User: Which surface does this minibinder cover? Its target is a bacterial protein-N(pi)-phosphohistidine--D-fructose phosphotransferase, or one domain of it.

Target: MKLVAVTACPTGIAHTYMAAEQLERVAKKMGLTIKVETQGAMGIENELKPEDIKEAASVILAVGIAVQKRERFEGKRIFEFSVQEAIKNAEGILQKVKEEIGG

Starting binder: SKPTTIATLTTIITIIHTIIVTITTRIIRRILRRVGRPSRRTRRVIRRIKKTTYRLLRLTAIIYIQLIERIENQ

The predicted pose of the binder on its target:
């Protein structure tokens, strides 16, 4: 199962990258493939390509501000969470998404 | 205390991230000011600088998460 995600927070600094790291780390532990785009102080990094979005079973938005280029996700199943939830409970987030898609 | 230590580490990582971004922005601004109109090679150099900065920000986030986990397990 392949997932894609975007992390973004108002300051664009620590929490954006912490959330990205937690999602990637926990997904790896759960045997999930995930690509995480960060929309932070350095702009968009690790940007999701059209192929990535098309192949993904769903989109996770772990954000505290409006996501740039949200139109890319039209027609995809989207799950929204706060940046803090992604940092504190990435396992819960990924398990919920896995169950709702797989089940 | 654990809450005070965690708050201090969070402040430290935020300062480190701010310094990294500030230095990177100054380097990029200096490059762009020097050349006026960026060539393909110049844009590639700037992209490489941004990617290196992104990797540093991710590395510091890894270290922070590991340190917090050690503190919470004590």
């Amino acid at each position: 199962m392949k997932l894609v995600a975007v992390t973004a927070c108002p300051t664009g600094i620590a929490h954006t990258y912490m959330a990205a790291e937690q999602l990637e780390r926990v997904a790896k532990k759960m045997g999930l493939t995930i690509k995480v785009e960060t929309q932070g102080a350095m702009g968009i990094e690790n940007e999701l390509k059209p192929e990535d979005i098309k192949e993904a079973a769903s989109v996770i938005l772990a954000v505290g501000i409006a996501v740039q280029k949200r139109e890319r996700f039209e027609g995809k199943r989207i799950f929204e969470f706060s940046v803090q939830e992604a940092i504190k409970n990435a396992e819960g987030i990924l398990q919920k998404v896995k169950e709702e898609i797989g089940g | 205390s654990k809450p005070t230590t965690i708050a201090t580490l969070t402040t430290i990582i935020t300062i480190i991230h701010t310094i990294i971004v500030t230095i990177t922005t100054r380097i990029i601004r200096r490059i762009l000011r020097r050349v006026g109109r960026p060539s393909r090679r110049t844009r590639r150099v700037i992209r490489r600088i941004k990617k290196t900065t992104y990797r540093l920000l991710r590395l510091t986030a890894i270290i922070y998460i590991q340190l917090i986990e050690r503190i919470e397990n004590q």

Reply: Two binder helices cover a target helix bearing Y17, M18, E21, E24 and R25, along with loops bearing I13, A14, M42 and E45. The structures are modeled, so every binding effect here is a prediction rather than a measurement.

User: Take the best design so far as the parent sequence. Would Y54V with R58Y likely compromise its hold on the target?

Reply: Yes, likely severely. On the binder's second helix, Y54 rests against target Y17, T38 and E45, while R58 forms salt bridges with target E21 and E24. The variant has no reliable pose, but losing both reach at 54 and charge at 58 is a plausible cause.

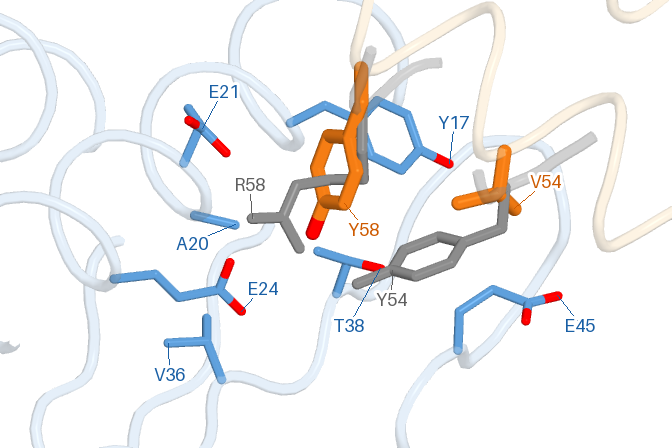
Y54V and R58Y near target Y17, E21, E24 and E45, with old side chains gray, new ones orange and target residues blue. Each close-up shows one of several predicted models, with close polar atoms joined by dashes; the discussion ignores those that don't recur across predictions.

User: Is the I65N variant a weaker or stronger partner?

Reply: Apparently neither, by prediction. Isoleucine lies against target E21 and Q22; asparagine gives up E21 but hydrogen-bonds to Q22, and binder K51 pairs with target E45. These changes may offset each other. The parent sequence stays.

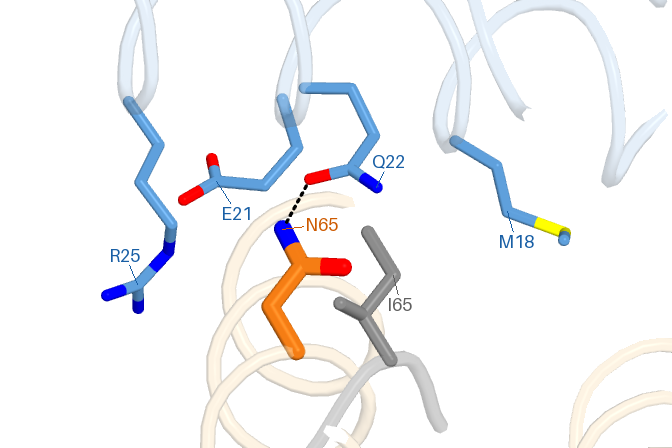
I65N beside target M18, E21, Q22 and R25.

User: Does T14F with R58M bind less or more avidly than the parent sequence?

Reply: Less avidly, as modeled. Binder T14, on the first helix, only grazes target I13 and A14. Methionine cannot keep the salt bridges of binder R58, though with two replacements and an uncertain pose the blame is unsettled.

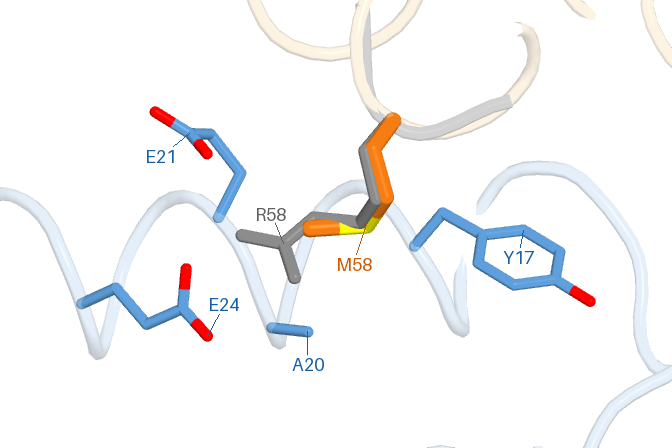
R58M near target Y17, A20, E21 and E24.

User: Would T10I with I65N likely compromise the hold?

Reply: Unlikely; it is predicted to tighten, and this becomes the parent sequence. First-helix T10 has no steady contact, whereas isoleucine brushes target H15 and M18. Binder N65 hydrogen-bonds to the M18 backbone, while binder Y64 leaves M18. Since I65N alone changes little, T10I seems to make the difference, perhaps by adding nonpolar surface at the rim.

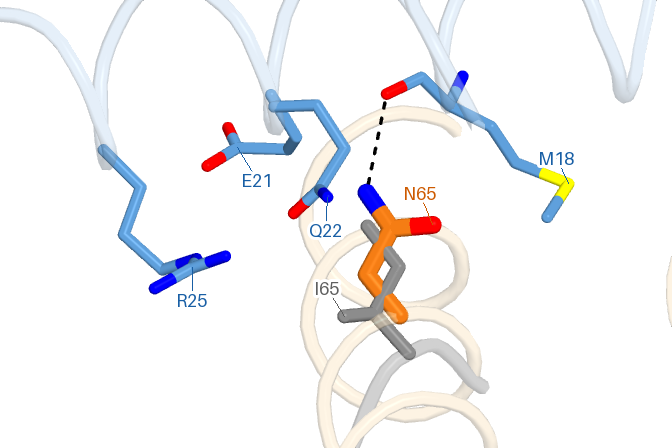
I65N among target M18, E21, Q22 and R25.

User: Does L57W with R58N make a weaker or stronger partner?

Reply: Far weaker, the predictions suggest, with no dependable pose. Both original second-helix residues lean on target Y17. Tryptophan may crowd that ring, and asparagine lacks the charge to pair with target E21 and E24.

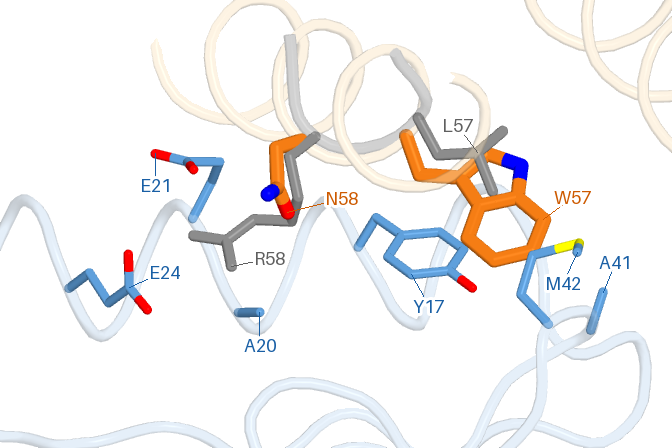
L57W and R58N overlaid on the parent pose, near target Y17, E21, E24 and M42.

User: Can you tell me whether H17Y with A61R binds less or more avidly?

Reply: Much less avidly, by prediction. First-helix H17 touches target I13 and Y17 and hydrogen-bonds to the A14 backbone; second-helix A61 nestles against target Y17 and M18. Either larger side chain might not fit, but there is no trustworthy pose to check.

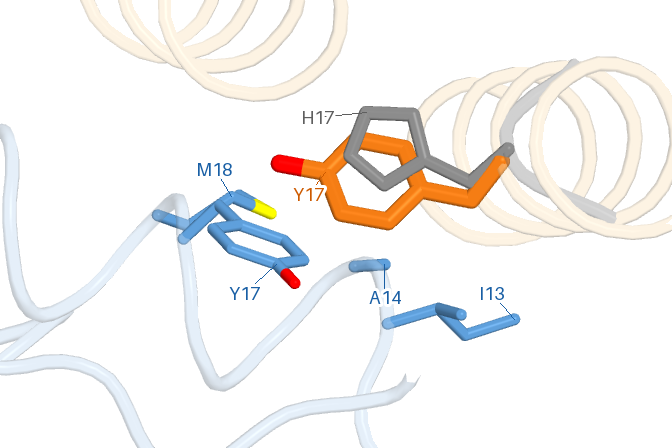
H17Y overlaid on the parent pose, near target I13, A14, Y17 and M18.

User: Would L57W alone likely loosen the hold?

Reply: Yes, a large loss is expected. Leucine's contact with target Y17 gives way to no settled arrangement. This replacement suffices by itself, possibly because a broad, rigid indole cannot fit beside that tyrosine.

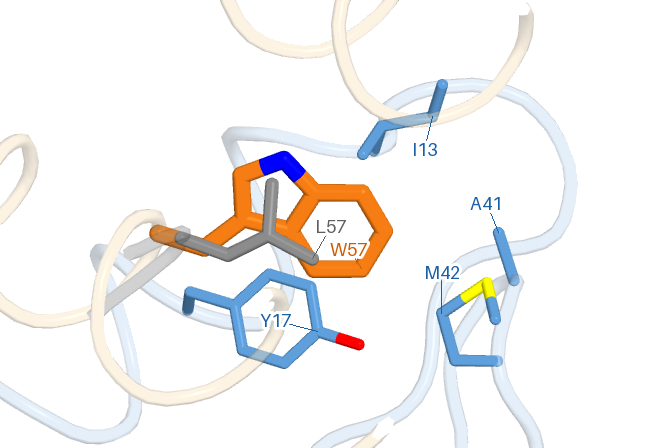
L57W near target I13, Y17, A41 and M42.

User: Is the variant with H17Q and Y54V weaker or stronger?

Reply: Much weaker, as computed. Glutamine keeps the hydrogen bond to target A14 but loses target I13 and Y17. Valine touches target M42 and E45, no longer reaching Y17 or T38. Binder N65 also shifts its hydrogen bond from target M18 to Q22. Uncovering target Y17 may be the main cost.

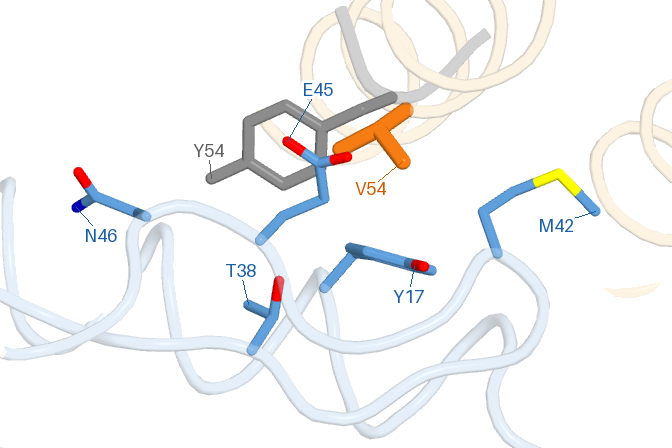
Y54V near target Y17, T38, M42 and E45.

User: Does L57W with A61F bind less or more avidly?

Reply: Far less avidly, in prediction, and without a credible pose. Two binder residues adjoining target Y17 become bulky aromatics. L57W already does badly alone, so this says little about A61F.

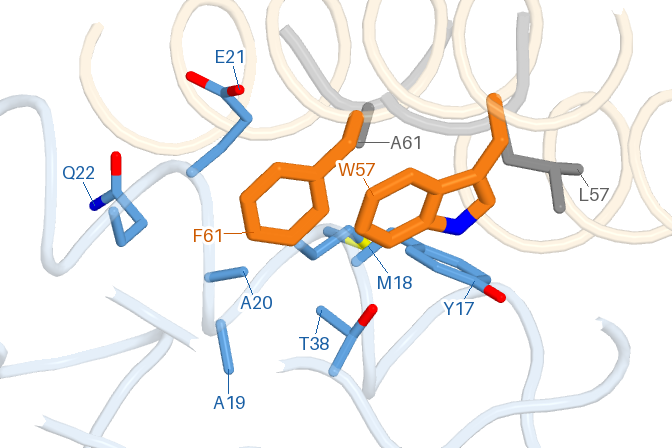
L57W and A61F overlaid on the parent pose, near target Y17, M18 and E21.

User: Would Y54E with R58H likely compromise the hold?

Reply: Yes, the predicted hold suffers greatly. The pose is unresolved, but glutamate would put negative charge where tyrosine meets target E45, and mostly neutral histidine is a poor substitute for arginine beside target E21 and E24.

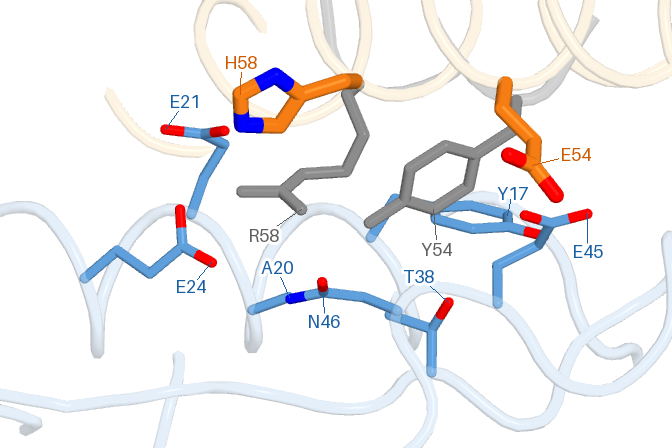
Y54E and R58H overlaid on the parent pose, near target Y17, E21, E24 and E45.

User: Is K50L with A61R a weaker or stronger partner?

Reply: Far weaker, it appears from modeling, with no firm placement. In the parent sequence, second-helix K50 touches target M42. Both variants containing A61R fare badly, suggesting crowding against target Y17 and M18, though neither isolates it.

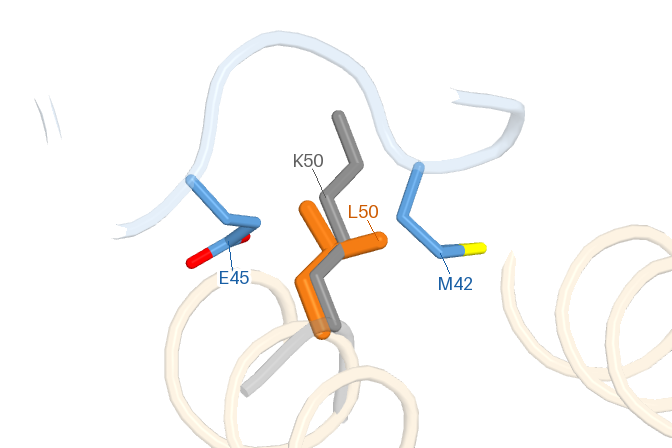
K50L overlaid on the parent pose, near target M42 and E45.

User: Does I10T with T53F bind less or more avidly?

Reply: Much less avidly, as modeled. Threonine at 10 still grazes target M18 but loses H15. Second-helix T53 sits against target M42, which phenylalanine only skims despite its size. Binder N65 also loses target M18. Undoing T10I may contribute, but the two effects cannot be separated.

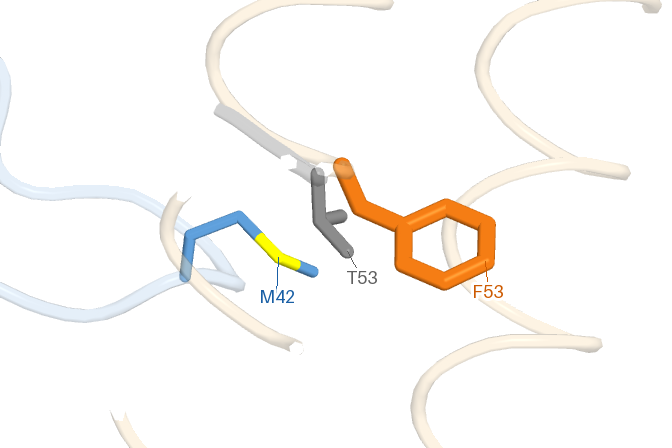
T53F beside target M42.

User: Would A61G with E69G likely weaken the hold?

Reply: Yes, sharply, by prediction. Glycine at 61 loses target Y17 and M18 and merely brushes E21. Farther along that helix, binder E69's salt bridge with target R25 disappears. The flexible glycines may also destabilize the helix.

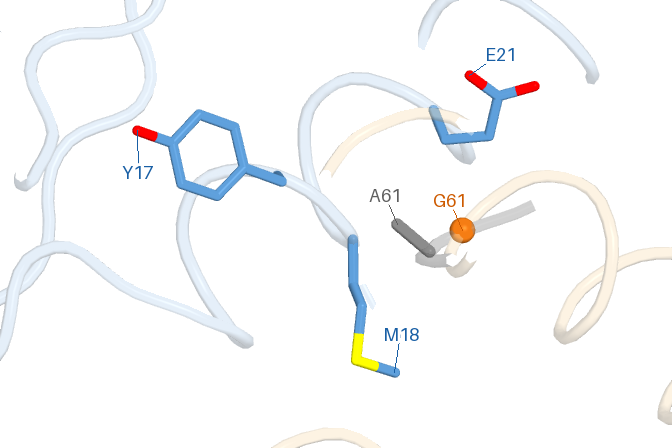
A61G near target Y17, M18 and E21.

User: Is the H17N variant weaker or stronger?

Reply: Stronger, the predictions indicate, so it becomes the parent sequence. Asparagine keeps target I13 but gives up target Y17 and the A14 hydrogen bond. Binder Y64 regains target M18, while binder N65 switches its hydrogen bond to Q22. A compact polar residue may suit this loop, but the contacts do not clearly explain the gain.

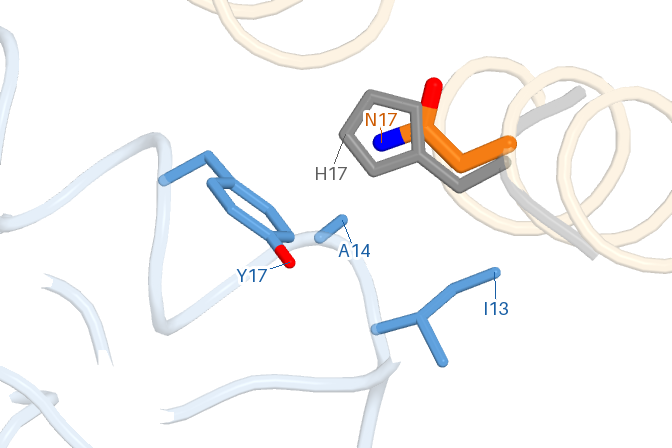
H17N near target I13, A14 and Y17.

User: Does Y54I with R58Y bind less or more avidly than that parent sequence?

Reply: Far less avidly, as computed, and no convincing pose emerges. Isoleucine probably cannot span target Y17, T38 and E45 as tyrosine does, and a neutral ring at 58 cannot form salt bridges with target E21 and E24.

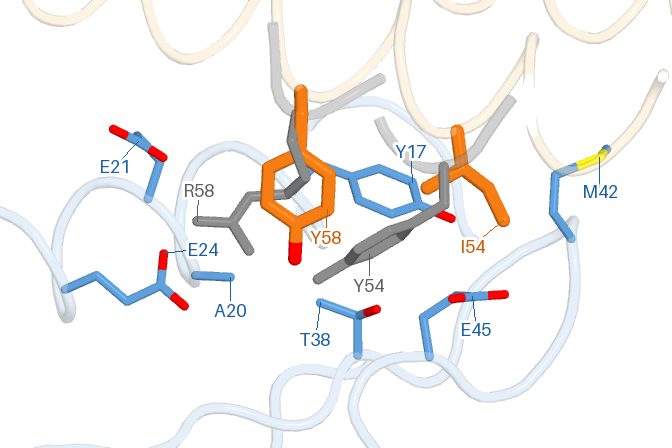
Y54I and R58Y near target Y17, E21, E24, T38 and E45.

User: Would L57R with I62R likely compromise the hold?

Reply: Unlikely; it is expected to tighten, and both replacements are kept. Binder R57 retains contact with target Y17, adds a hydrogen bond to it, touches M42 and forms a salt bridge with E45. Binder R62 still lies against target E21 and now pairs with its charge. Binder T24, K50 and T53 lose target M42. Flexible, positive side chains plausibly suit this acidic surface, though neither earns the credit alone.

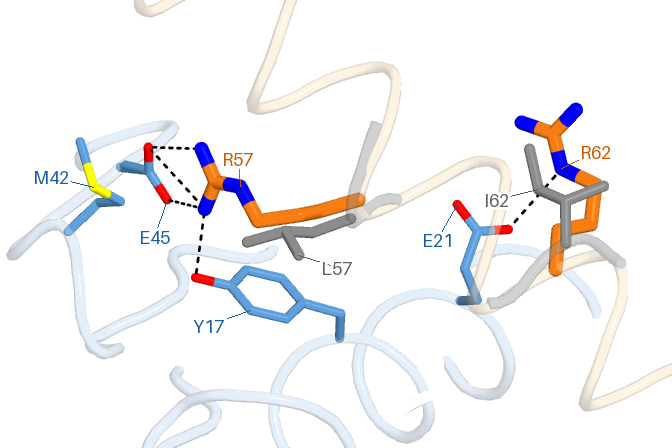
L57R and I62R near target Y17, E21, M42 and E45.

User: Which design is best overall?

Reply: The variant carrying T10I, H17N, L57R, I62R and I65N, predicted to bind far better than the start: SKPTTIATLITIITIINTIIVTITTRIIRRILRRVGRPSRRTRRVIRRIKKTTYRLRRLTARIYNQLIERIENQ

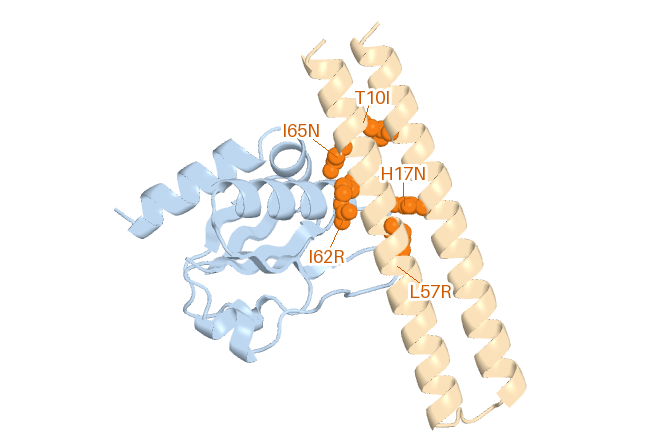
The final complex, with the target pale blue, the binder pale orange and side chains that differ from the start as orange spheres.

User: What does this target want from a binder?

Reply: The predictions favor surrounding target Y17 with an aromatic at binder position 54, arginines at 57 and 58, and a small alanine at 61. Those arginines and binder R62 complement target E45, E24 and E21, while binder E69 pairs with target R25.

Toward the edges, they favor isoleucines at binder 10 and 13 near target M18, and asparagines at 17 and 65, which in the final model hydrogen-bond to the target backbone at I13 and M18, respectively.

They disfavor tryptophan at 57. On the less direct evidence of paired replacements, they also disfavor losing the ring at 54 or the charge at 58, bulky residues at 61, and glycines at 61 and 69.